Side-chain changes in a minibinder against an FtsQ/DivIB domain protein

The starting design was a 73-residue minibinder that lay with its first strand along a strand of the target, a cell division protein with an FtsQ/DivIB C-terminal domain from an unclassified gammaproteobacterium. All structures and effects described here were computed, and none was measured.

Target sequence: MLHKNLLLISLLFFTSLSLGKSYEININFESGFEYKSQKEFVDNIHLSKSKKEMEYLINDQDWIKKYSIRYKPFSKKVFINIANREPIFIFNETYFYDRDLNKFNFDQSKKNLIMVKGPIDDLRQVIKLINIIESTAPIQFKINSINYSYVNGWDIKSKNTLIRFGNELTKKRFNNYQKTVNYLLEISKIPSIIDVRYKDGVALNYGKQ

Starting binder: VIFDEDSPYALLLFVKVNGKEKLLIVRPPKYVEPDKVAELLDSDVIFVSTEGDETIKVRYNPDAPGGFEEVED

Here is the predicted structure of the unmutated complex.
């Protein structure tokens, strides 16, 4: 009789202790850009003691687009699903920007993003350039940087090629760029400079920059 | 000479020859702005490759439709 009551009390006490700690926390990141702060965030989440604390940690991260938390108390499991923001470029080394031009704090994560520099008032022009250059078939240059200056206008740099669009991003210049890319496929020789700043033609340079 | 195989420069000129848009390729020995095509007027031999492997010879003629005319061999 007494041993059964002690075992029952002990079982209830054990159950109470289990509710306060030792939850298995499972974090899943949907496909997305990997941030430097992500490791520390994962470590901190695993140390959290409540759903409120987990939500605070998640909401403190500028790079998180959305999240969900599923709590399973019977199995003592927590499932956290996180969607990362997807940056496309870094502007003047200050902010990340995504394709919709939402900005968020630059944490110096993963430096294979497009570096954009200059006195640019309308970042939609940056998106326009990125879309044109990276989608133009049959040659899709990988953009390393985009620079705007009042003197030179828009300069796009890939690994080995500078593409010059000038101050005004016209439909004519984009058409001339496309015609140039078609020609470059035919000759299988990529120039160091593609200069589309001219109305009736394109200047190519095959020398070293 | 407007076609120097050793030149690092190439000019792609988008012109009309007999009412059709053609791509003219010029390899000048020094840099020339595409909009300054008049510096090419003393050279009549220009190759055009617009559709596959065929090329044509053209020359500048301001009286021709589109400013260029085909030259026969």
């Amino acid at each position: 009789m007494l041993h059964k009551n002690l075992l029952l009390i002990s079982l209830l006490f054990f159950t109470s202790l289990s509710l306060g700690k030792s939850y298995e926390i499972n974090i899943n990141f949907e496909s997305g850009f990997e941030y430097k702060s992500q490791k520390e965030f994962v470590d901190n989440i695993h140390l959290s003691k409540s759903k409120k604390e987990m939500e605070y940690l998640i909401n403190d991260q500028d790079w998180i687009k959305k999240y969900s938390i599923r709590y399973k108390p019977f199995s003592k499991k927590v499932f956290i699903n996180i969607a990362n923001r997807e940056p496309i470029f870094i502007f003047n080394e200050t902010y990340f920007y995504d394709r919709d031009l939402n900005k968020f704090n630059f944490d110096q994560s993963k430096k294979n993003l497009i570096m954009v520099k200059g006195p640019i008032d309308d970042l939609r022009q940056v998106i326009k350039l990125i879309n044109i250059i990276e989608s133009t078939a049959p040659i899709q240059f990988k953009i390393n940087s985009i620079n705007y200056s009042y003197v030179n206008g828009w300069d796009i740099k890939s690994k080995n090629t500078l593409i010059r669009f000038g101050n005004e991003l016209t439909k004519k210049r984009f058409n001339n760029y496309q015609k140039t890319v078609n020609y470059l496929l035919e000759i299988s020789k990529i120039p160091s400079i593609i200069d589309v700043r001219y109305k009736d033609g394109v200047a190519l340079n095959y020398g070293k920059q | 000479v407007i076609f120097d195989e050793d030149s690092p420069y190439a000019l792609l000129l988008f012109v009309k020859v007999n009412g059709k848009e053609k791509l003219l390729i010029v390899r000048p020995p020094k840099y020339v702005e595409p909009d300054k095509v008049a510096e090419l007027l003393d050279s009549d031999v220009i190759f055009v490759s617009t559709e596959g492997d065929e090329t044509i010879k053209v020359r500048y003629n301001p009286d021709a439709p589109g400013g260029f005319e085909e030259v026969e061999d």

Binder Pro8, Ala10, Leu12 and Phe14 made backbone hydrogen bonds to target Tyr206, Leu204, Val202 and Asp200, respectively. On one side of this pairing, binder Leu12, Phe14, Leu23 and Ile25 covered a target helix carrying Lys179 and Tyr183, and binder Glu21 formed a salt bridge with that lysine. On the other, binder Tyr31, Glu33, Pro34 and Asp35 gathered around target Tyr198. Each round changed the binder, starting from the incumbent, the best design up to that point.

In round 1, p.Leu12Phe/p.Ile25Tyr/p.Glu33Val/p.Pro34Asp made the predicted bond with the target far weaker than in the starting design. No reliable pose emerged. Binder Leu12 and Ile25 had both rested on target Tyr183, where two aromatic replacements may have been crowded, while Asp34 put a charge where proline had met a largely nonpolar patch. No single change could be blamed.

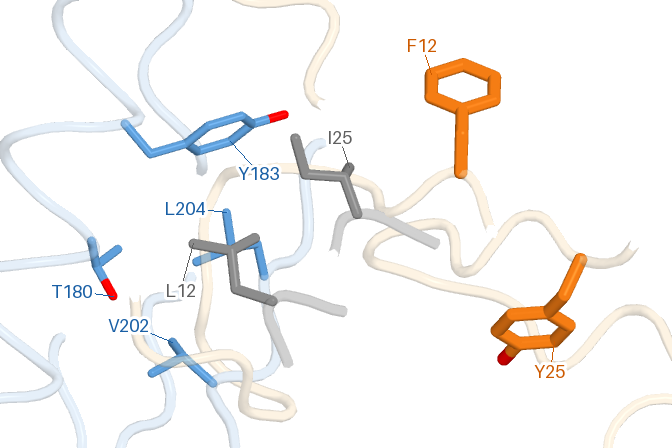
The changes p.Leu12Phe/p.Ile25Tyr, laid onto the earlier pose by target Thr180, Tyr183, Val202 and Leu204, with old side chains gray, new ones orange and target residues blue. In every panel, a dashed line is a polar contact in that particular model; the text counts only contacts that most of the models share.

Round 2 brought p.Leu13Arg/p.Phe14Tyr/p.Ile25Val/p.Glu33Phe, and predicted engagement fell sharply. Again the binder could not be placed with confidence. Its Phe14 had fitted among target Asn176, Lys179, Gly201 and Val202, perhaps leaving little room for a hydroxyl, and valine offered target Tyr183 less surface than isoleucine.

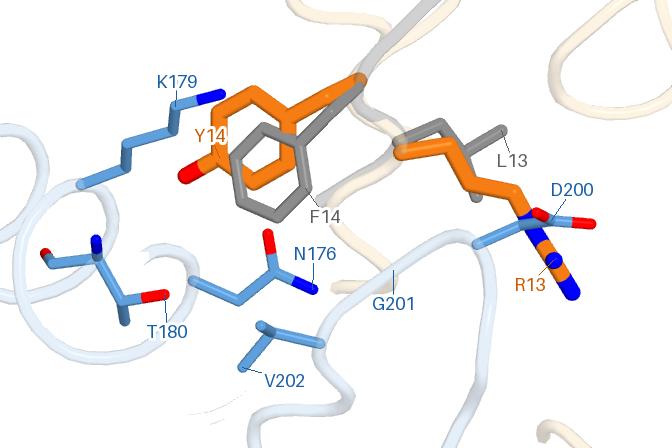
The changes p.Phe14Tyr/p.Leu13Arg near target Asn176, Lys179, Asp200 and Gly201.

The round 3 variant, p.Pro8Lys, had about the same predicted affinity as the incumbent. Lysine kept the backbone hydrogen bond to target Tyr206 and added packing against Tyr206 and Gly207. That extra contact brought no clear benefit, and the starting design stayed in place.

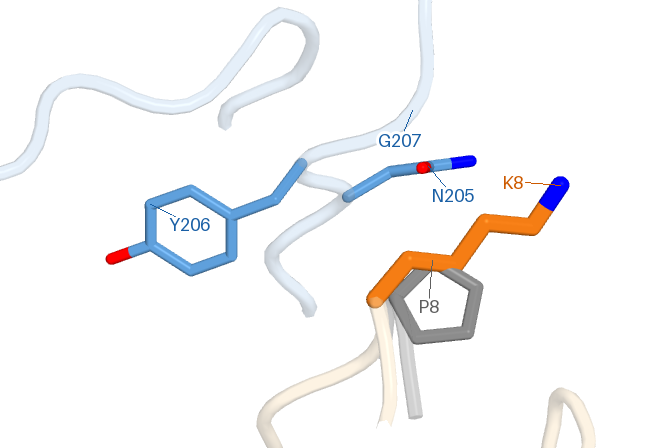
The change p.Pro8Lys beside target Asn205, Tyr206 and Gly207.

Applied in round 4, p.Phe3Asn was predicted to favor binding, and the variant became the incumbent. Neither residue made a lasting contact with the target, so the interface offered no explanation. A polar side chain may simply have suited this binder loop better.

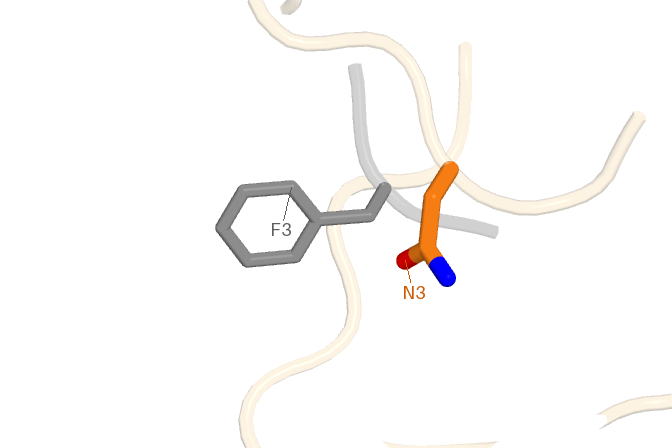
The change p.Phe3Asn, with no target residue close enough to draw.

With p.Pro8Ala/p.Tyr9Pro/p.Ala10Gly/p.Asp35Arg in round 5, the modelled association was much weaker than the incumbent's. There was no dependable pose to inspect. Proline lacks an amide hydrogen and glycine is very flexible, so together they may have disrupted the strand that paired with target Leu204 and Tyr206. Any benefit from removing binder Asp35's negative charge near target Asp200 was hidden.

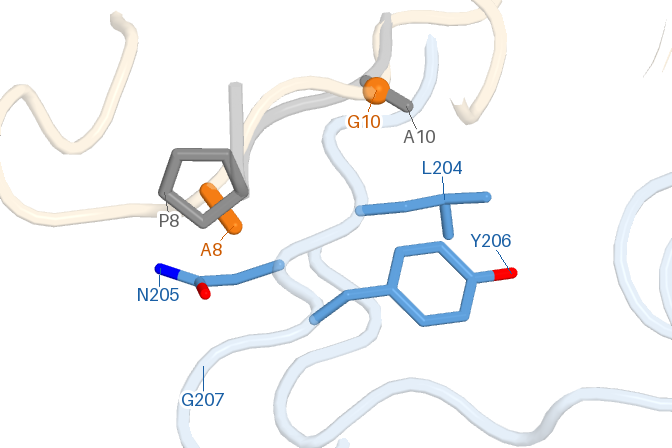
The changes p.Ala10Gly/p.Pro8Ala along target Leu204 to Gly207.

In round 6, p.Leu11Met/p.Glu21Gln/p.Glu33Arg/p.Pro34Ala reduced predicted engagement. Binder Met11 only grazed target Ala203, where leucine had packed, and neutral Gln21 gave up the salt bridge to target Lys179. Binder Arg33 and Ala34 still reached target Tyr198, but the alanine lost proline's contacts with Val202 and Ala203. Any of these losses could have contributed.

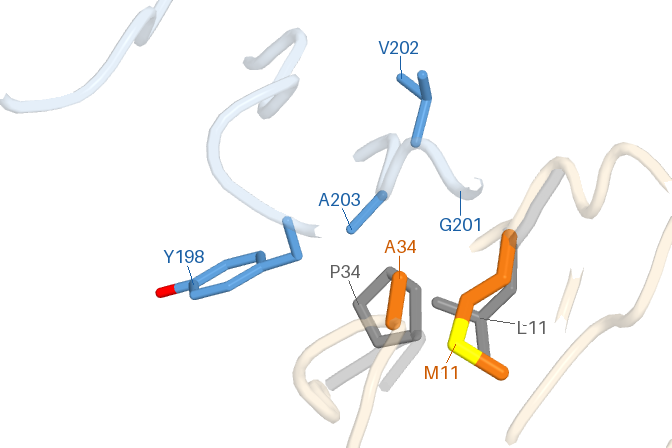
The changes p.Pro34Ala/p.Leu11Met by target Tyr198, Gly201, Val202 and Ala203.

Round 7's variant, p.Pro8Trp/p.Leu23Met/p.Ile25Phe/p.Tyr31Met, had lower predicted affinity than the incumbent. The new side chains reached more of the target, Trp8 packing on Tyr206, Met23 adding Lys179, and Phe25 adding Lys189, Leu204 and Tyr206. However, Met31 could not keep tyrosine's hydrogen bond to target Tyr198, binder Leu12 lost its packing on target Leu204, and the Glu21 salt bridge disappeared. Added bulk seemed to displace useful contacts.

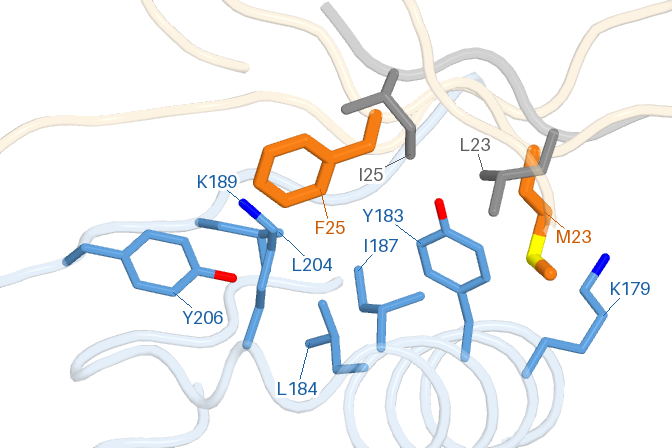
The changes p.Ile25Phe/p.Leu23Met near target Lys179, Tyr183, Lys189, Leu204 and Tyr206.

In round 8, p.Tyr9Val was predicted to disfavor binding strongly. The tyrosine had lain against target Asn205, whereas valine merely brushed Leu204 and Asn205. Valine is ordinarily comfortable in a strand, so the likelier problem was the loss of the ring's reach and broad surface.

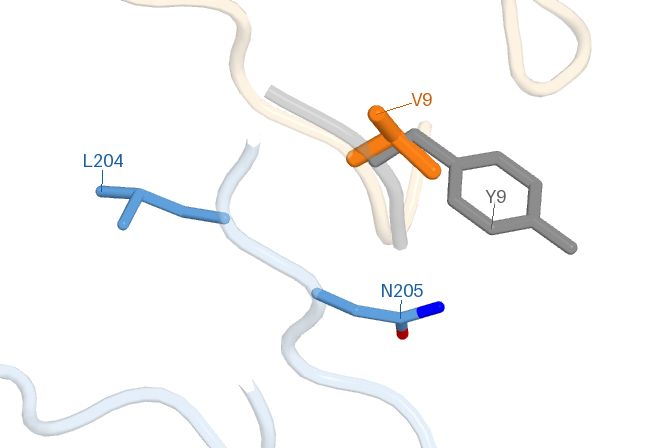
The change p.Tyr9Val opposite target Leu204 and Asn205.

For p.Leu12Met/p.Glu21Asp/p.Glu33Leu/p.Pro34Lys, in round 9, the computed bond was far weaker. Binder Met12 preserved leucine's contacts, but the shorter Asp21 no longer reached target Lys179. Binder Leu33 and Tyr31 lost hold of target Tyr198, and Lys34 ended up near the like charge of target Arg164. The pose shifted, bringing binder Ala38 and Leu41 onto Tyr198, evidently without making up the loss.

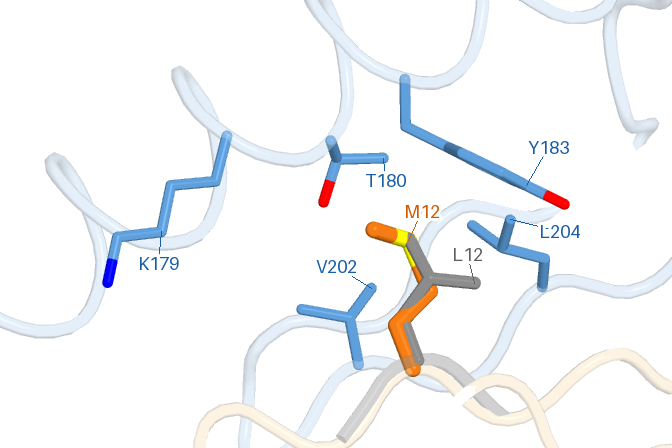
The change p.Leu12Met among target Thr180, Tyr183, Val202 and Leu204.

Round 10 combined p.Asn3Phe/p.Leu24Phe/p.Glu51Asn/p.Tyr60Phe, and modelled engagement dropped steeply. None of these positions held a steady target contact before or after, so the contacts did not account for it. The set undid the substitution from round 4, though the other changes might also have disturbed the binder's fold.

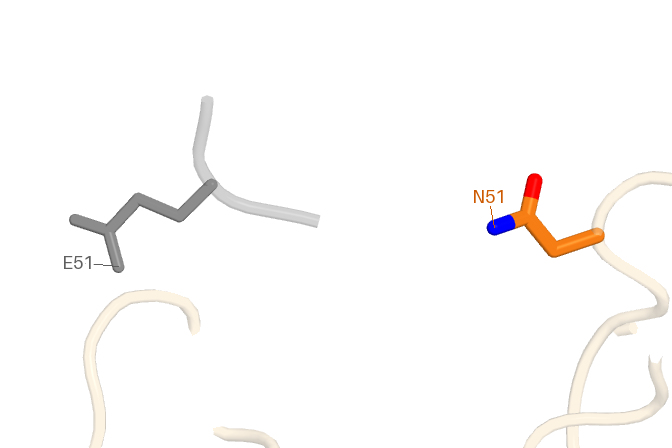
The change p.Glu51Asn, with the old binder laid onto the new pose and no target residue within drawing range.

The p.Phe14Leu variant of round 11 had much lower predicted affinity. Leucine still packed on target Lys179 and made a backbone hydrogen bond to Asp200, but it lost the ring's contacts with Asn176, Gly201 and Val202. A smaller, branched side chain apparently filled the space between the target's helix and strand poorly.

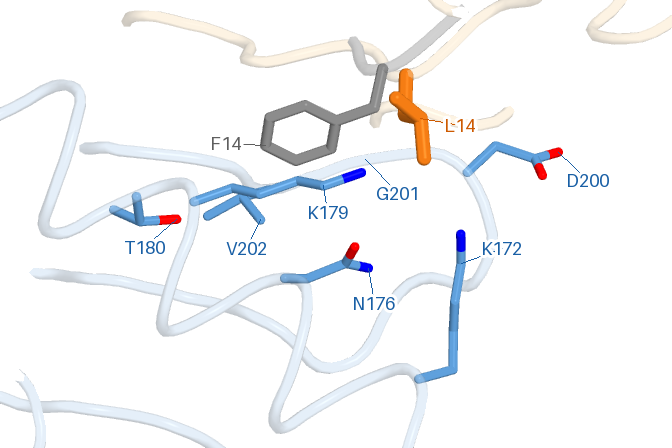
The change p.Phe14Leu near target Asn176, Lys179, Asp200, Gly201 and Val202.

Made on the incumbent in round 12, p.Pro8Leu was predicted to hinder binding. The backbone bond to target Tyr206 survived, and leucine touched Gly207. Possibly it gave up proline's rigidity without gaining the packing on Tyr206 that lysine had found, although the contacts left this uncertain.

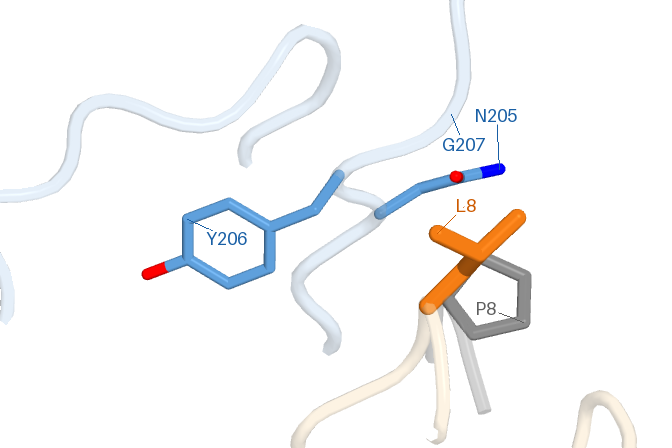
The change p.Pro8Leu next to target Asn205, Tyr206 and Gly207.

In round 13, p.Pro8Lys/p.Leu13Phe/p.Val37Leu/p.Phe47Tyr strengthened the predicted bond, and the variant became the incumbent. Binder Lys8 again packed on target Tyr206 and Gly207, and Phe13 lay against target Asp200 and Gly201, which leucine had scarcely reached. Binder Leu37 and Tyr47 stayed off the interface. Binder Pro62 and Gly67 gained backbone hydrogen bonds to target Lys199 and Asp200, while Phe14 drew away from target Asn176 and Val202. This round alone could not apportion the credit.

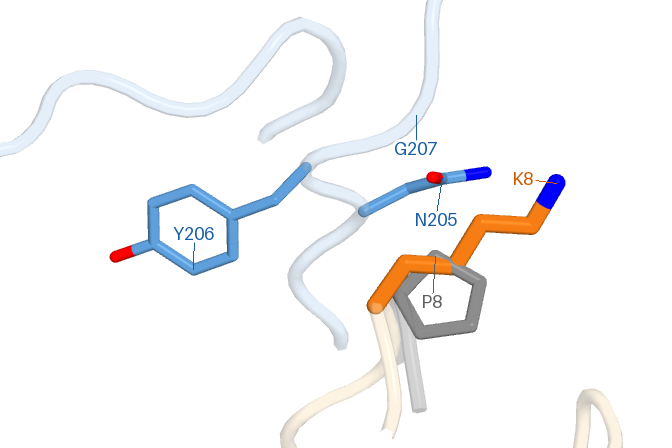
The change p.Pro8Lys alongside target Asn205, Tyr206 and Gly207.

Round 14 made the reversal p.Phe13Leu, which greatly reduced predicted engagement. Leucine again only skimmed target Asp200 and Gly201, and binder Asp35 lost a hydrogen bond to the Asp200 backbone, though binder Phe14 recovered target Asn176. This isolated Phe13 as important in the new incumbent, probably because a flat ring can lie close against the backbone exposed at a glycine.

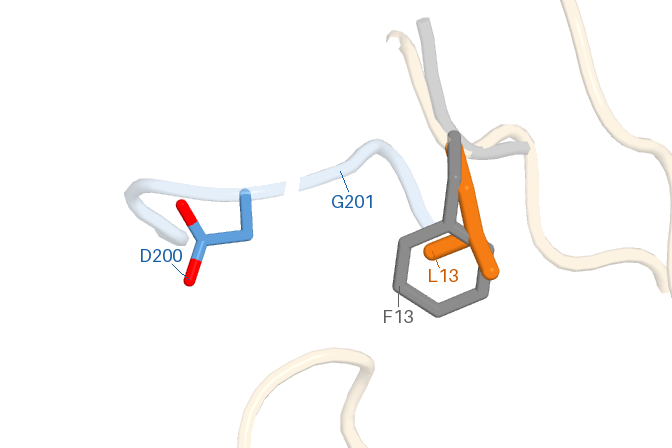
The change p.Phe13Leu by target Asp200 and Gly201.

Predicted affinity for round 15's p.Lys8Glu/p.Ala10Gly/p.Tyr31Leu/p.Glu33Met was lower than the incumbent's. Binder Glu8 and Gly10 kept their backbone bonds but lost packing on target Tyr206 and Leu204, respectively. Binder Met33 still touched target Tyr198, whereas Leu31 had no hydroxyl to bond with it, and Asp35 slipped from target Asp200. Backbone pairing alone seemed insufficient to preserve the fit.

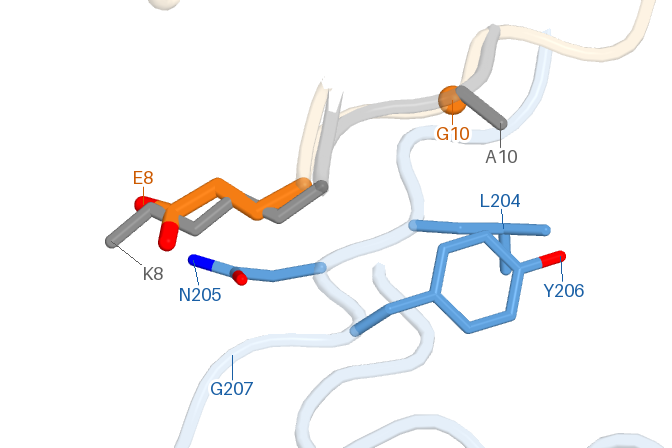
The changes p.Lys8Glu/p.Ala10Gly along target Leu204 to Gly207.

In round 16, p.Pro34Ser was computed to disfavor binding heavily. Proline had nestled against target Tyr198, Gly201, Val202 and Ala203, and serine held on to none of them. Binder Tyr31 and Asp35 lost their grip on Tyr198 too, suggesting that the rigid, nonpolar ring both filled a hollow and positioned its neighbors.

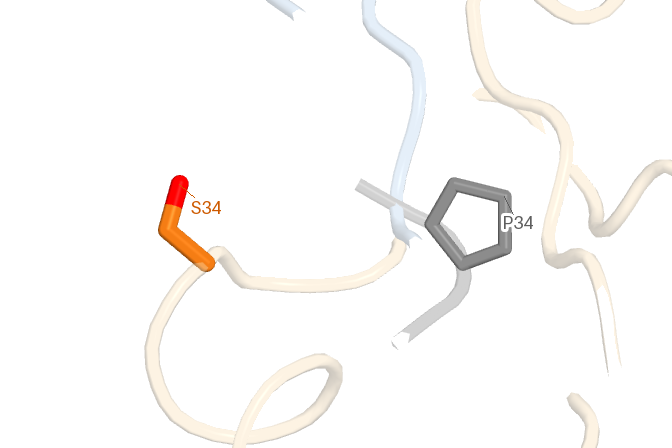
The change p.Pro34Ser, with the old binder laid onto the new pose and no target residue near enough to show.

With p.Leu12Met/p.Glu21Trp/p.Pro34Leu/p.Gly66Lys in round 17, the predicted bond was far weaker. No trustworthy pose was found. Since binder Met12 had kept its contacts in round 9, suspicion fell more on losing Glu21's charge opposite target Lys179 and losing Pro34, though Lys66 could also have upset the binder loop near target Asp200.

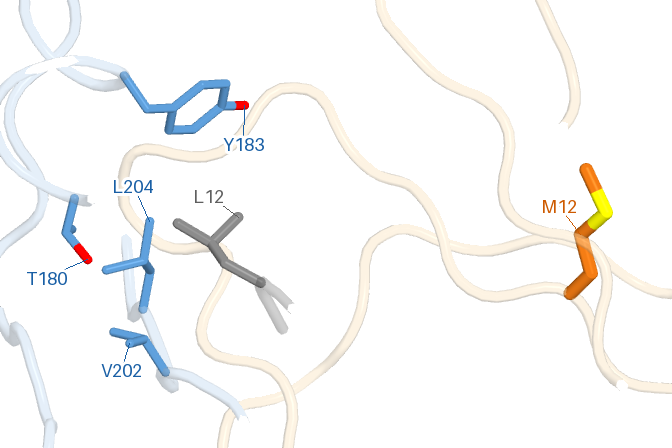
The change p.Leu12Met, laid onto the earlier pose by target Thr180, Tyr183, Val202 and Leu204.

The best design overall was the one from round 13, carrying p.Phe3Asn/p.Pro8Lys/p.Leu13Phe/p.Val37Leu/p.Phe47Tyr. Its interface was modelled with confidence, and it was predicted to bind far better than the starting design.

Final binder: VINDEDSKYALLFFVKVNGKEKLLIVRPPKYVEPDKLAELLDSDVIYVSTEGDETIKVRYNPDAPGGFEEVED

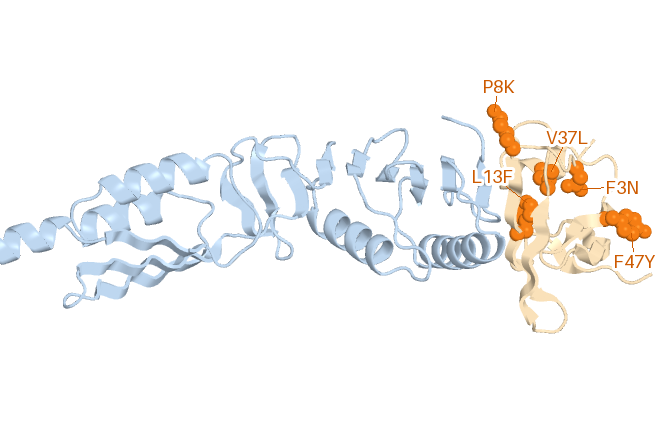
The whole final complex, with the target pale blue, the binder pale orange and side chains that differ from the start as orange spheres.

Taken together, the predictions favored a binder strand paired with target Val202 to Tyr206 and carrying aromatic rings at binder positions 9, 13 and 14: tyrosine against target Asn205, phenylalanine over Asp200 and Gly201, and phenylalanine against Lys179. They also favored proline at binder position 34, beside target Tyr198. Putting a smaller residue at any of these positions was costly on its own. Binder position 8 accepted proline or lysine better than leucine, and position 3, away from the target, did better with asparagine than phenylalanine.

With less certainty, because they were changed only in groups, the predictions supported keeping binder Ala10 and Leu11 on the target strand, aliphatic residues at 12, 23 and 25 against target Tyr183, Glu21 opposite target Lys179, and Tyr31 bonded to target Tyr198. They argued against glycine or proline within the pairing strand, charge at position 34, and added bulk that gains new contacts at the expense of these.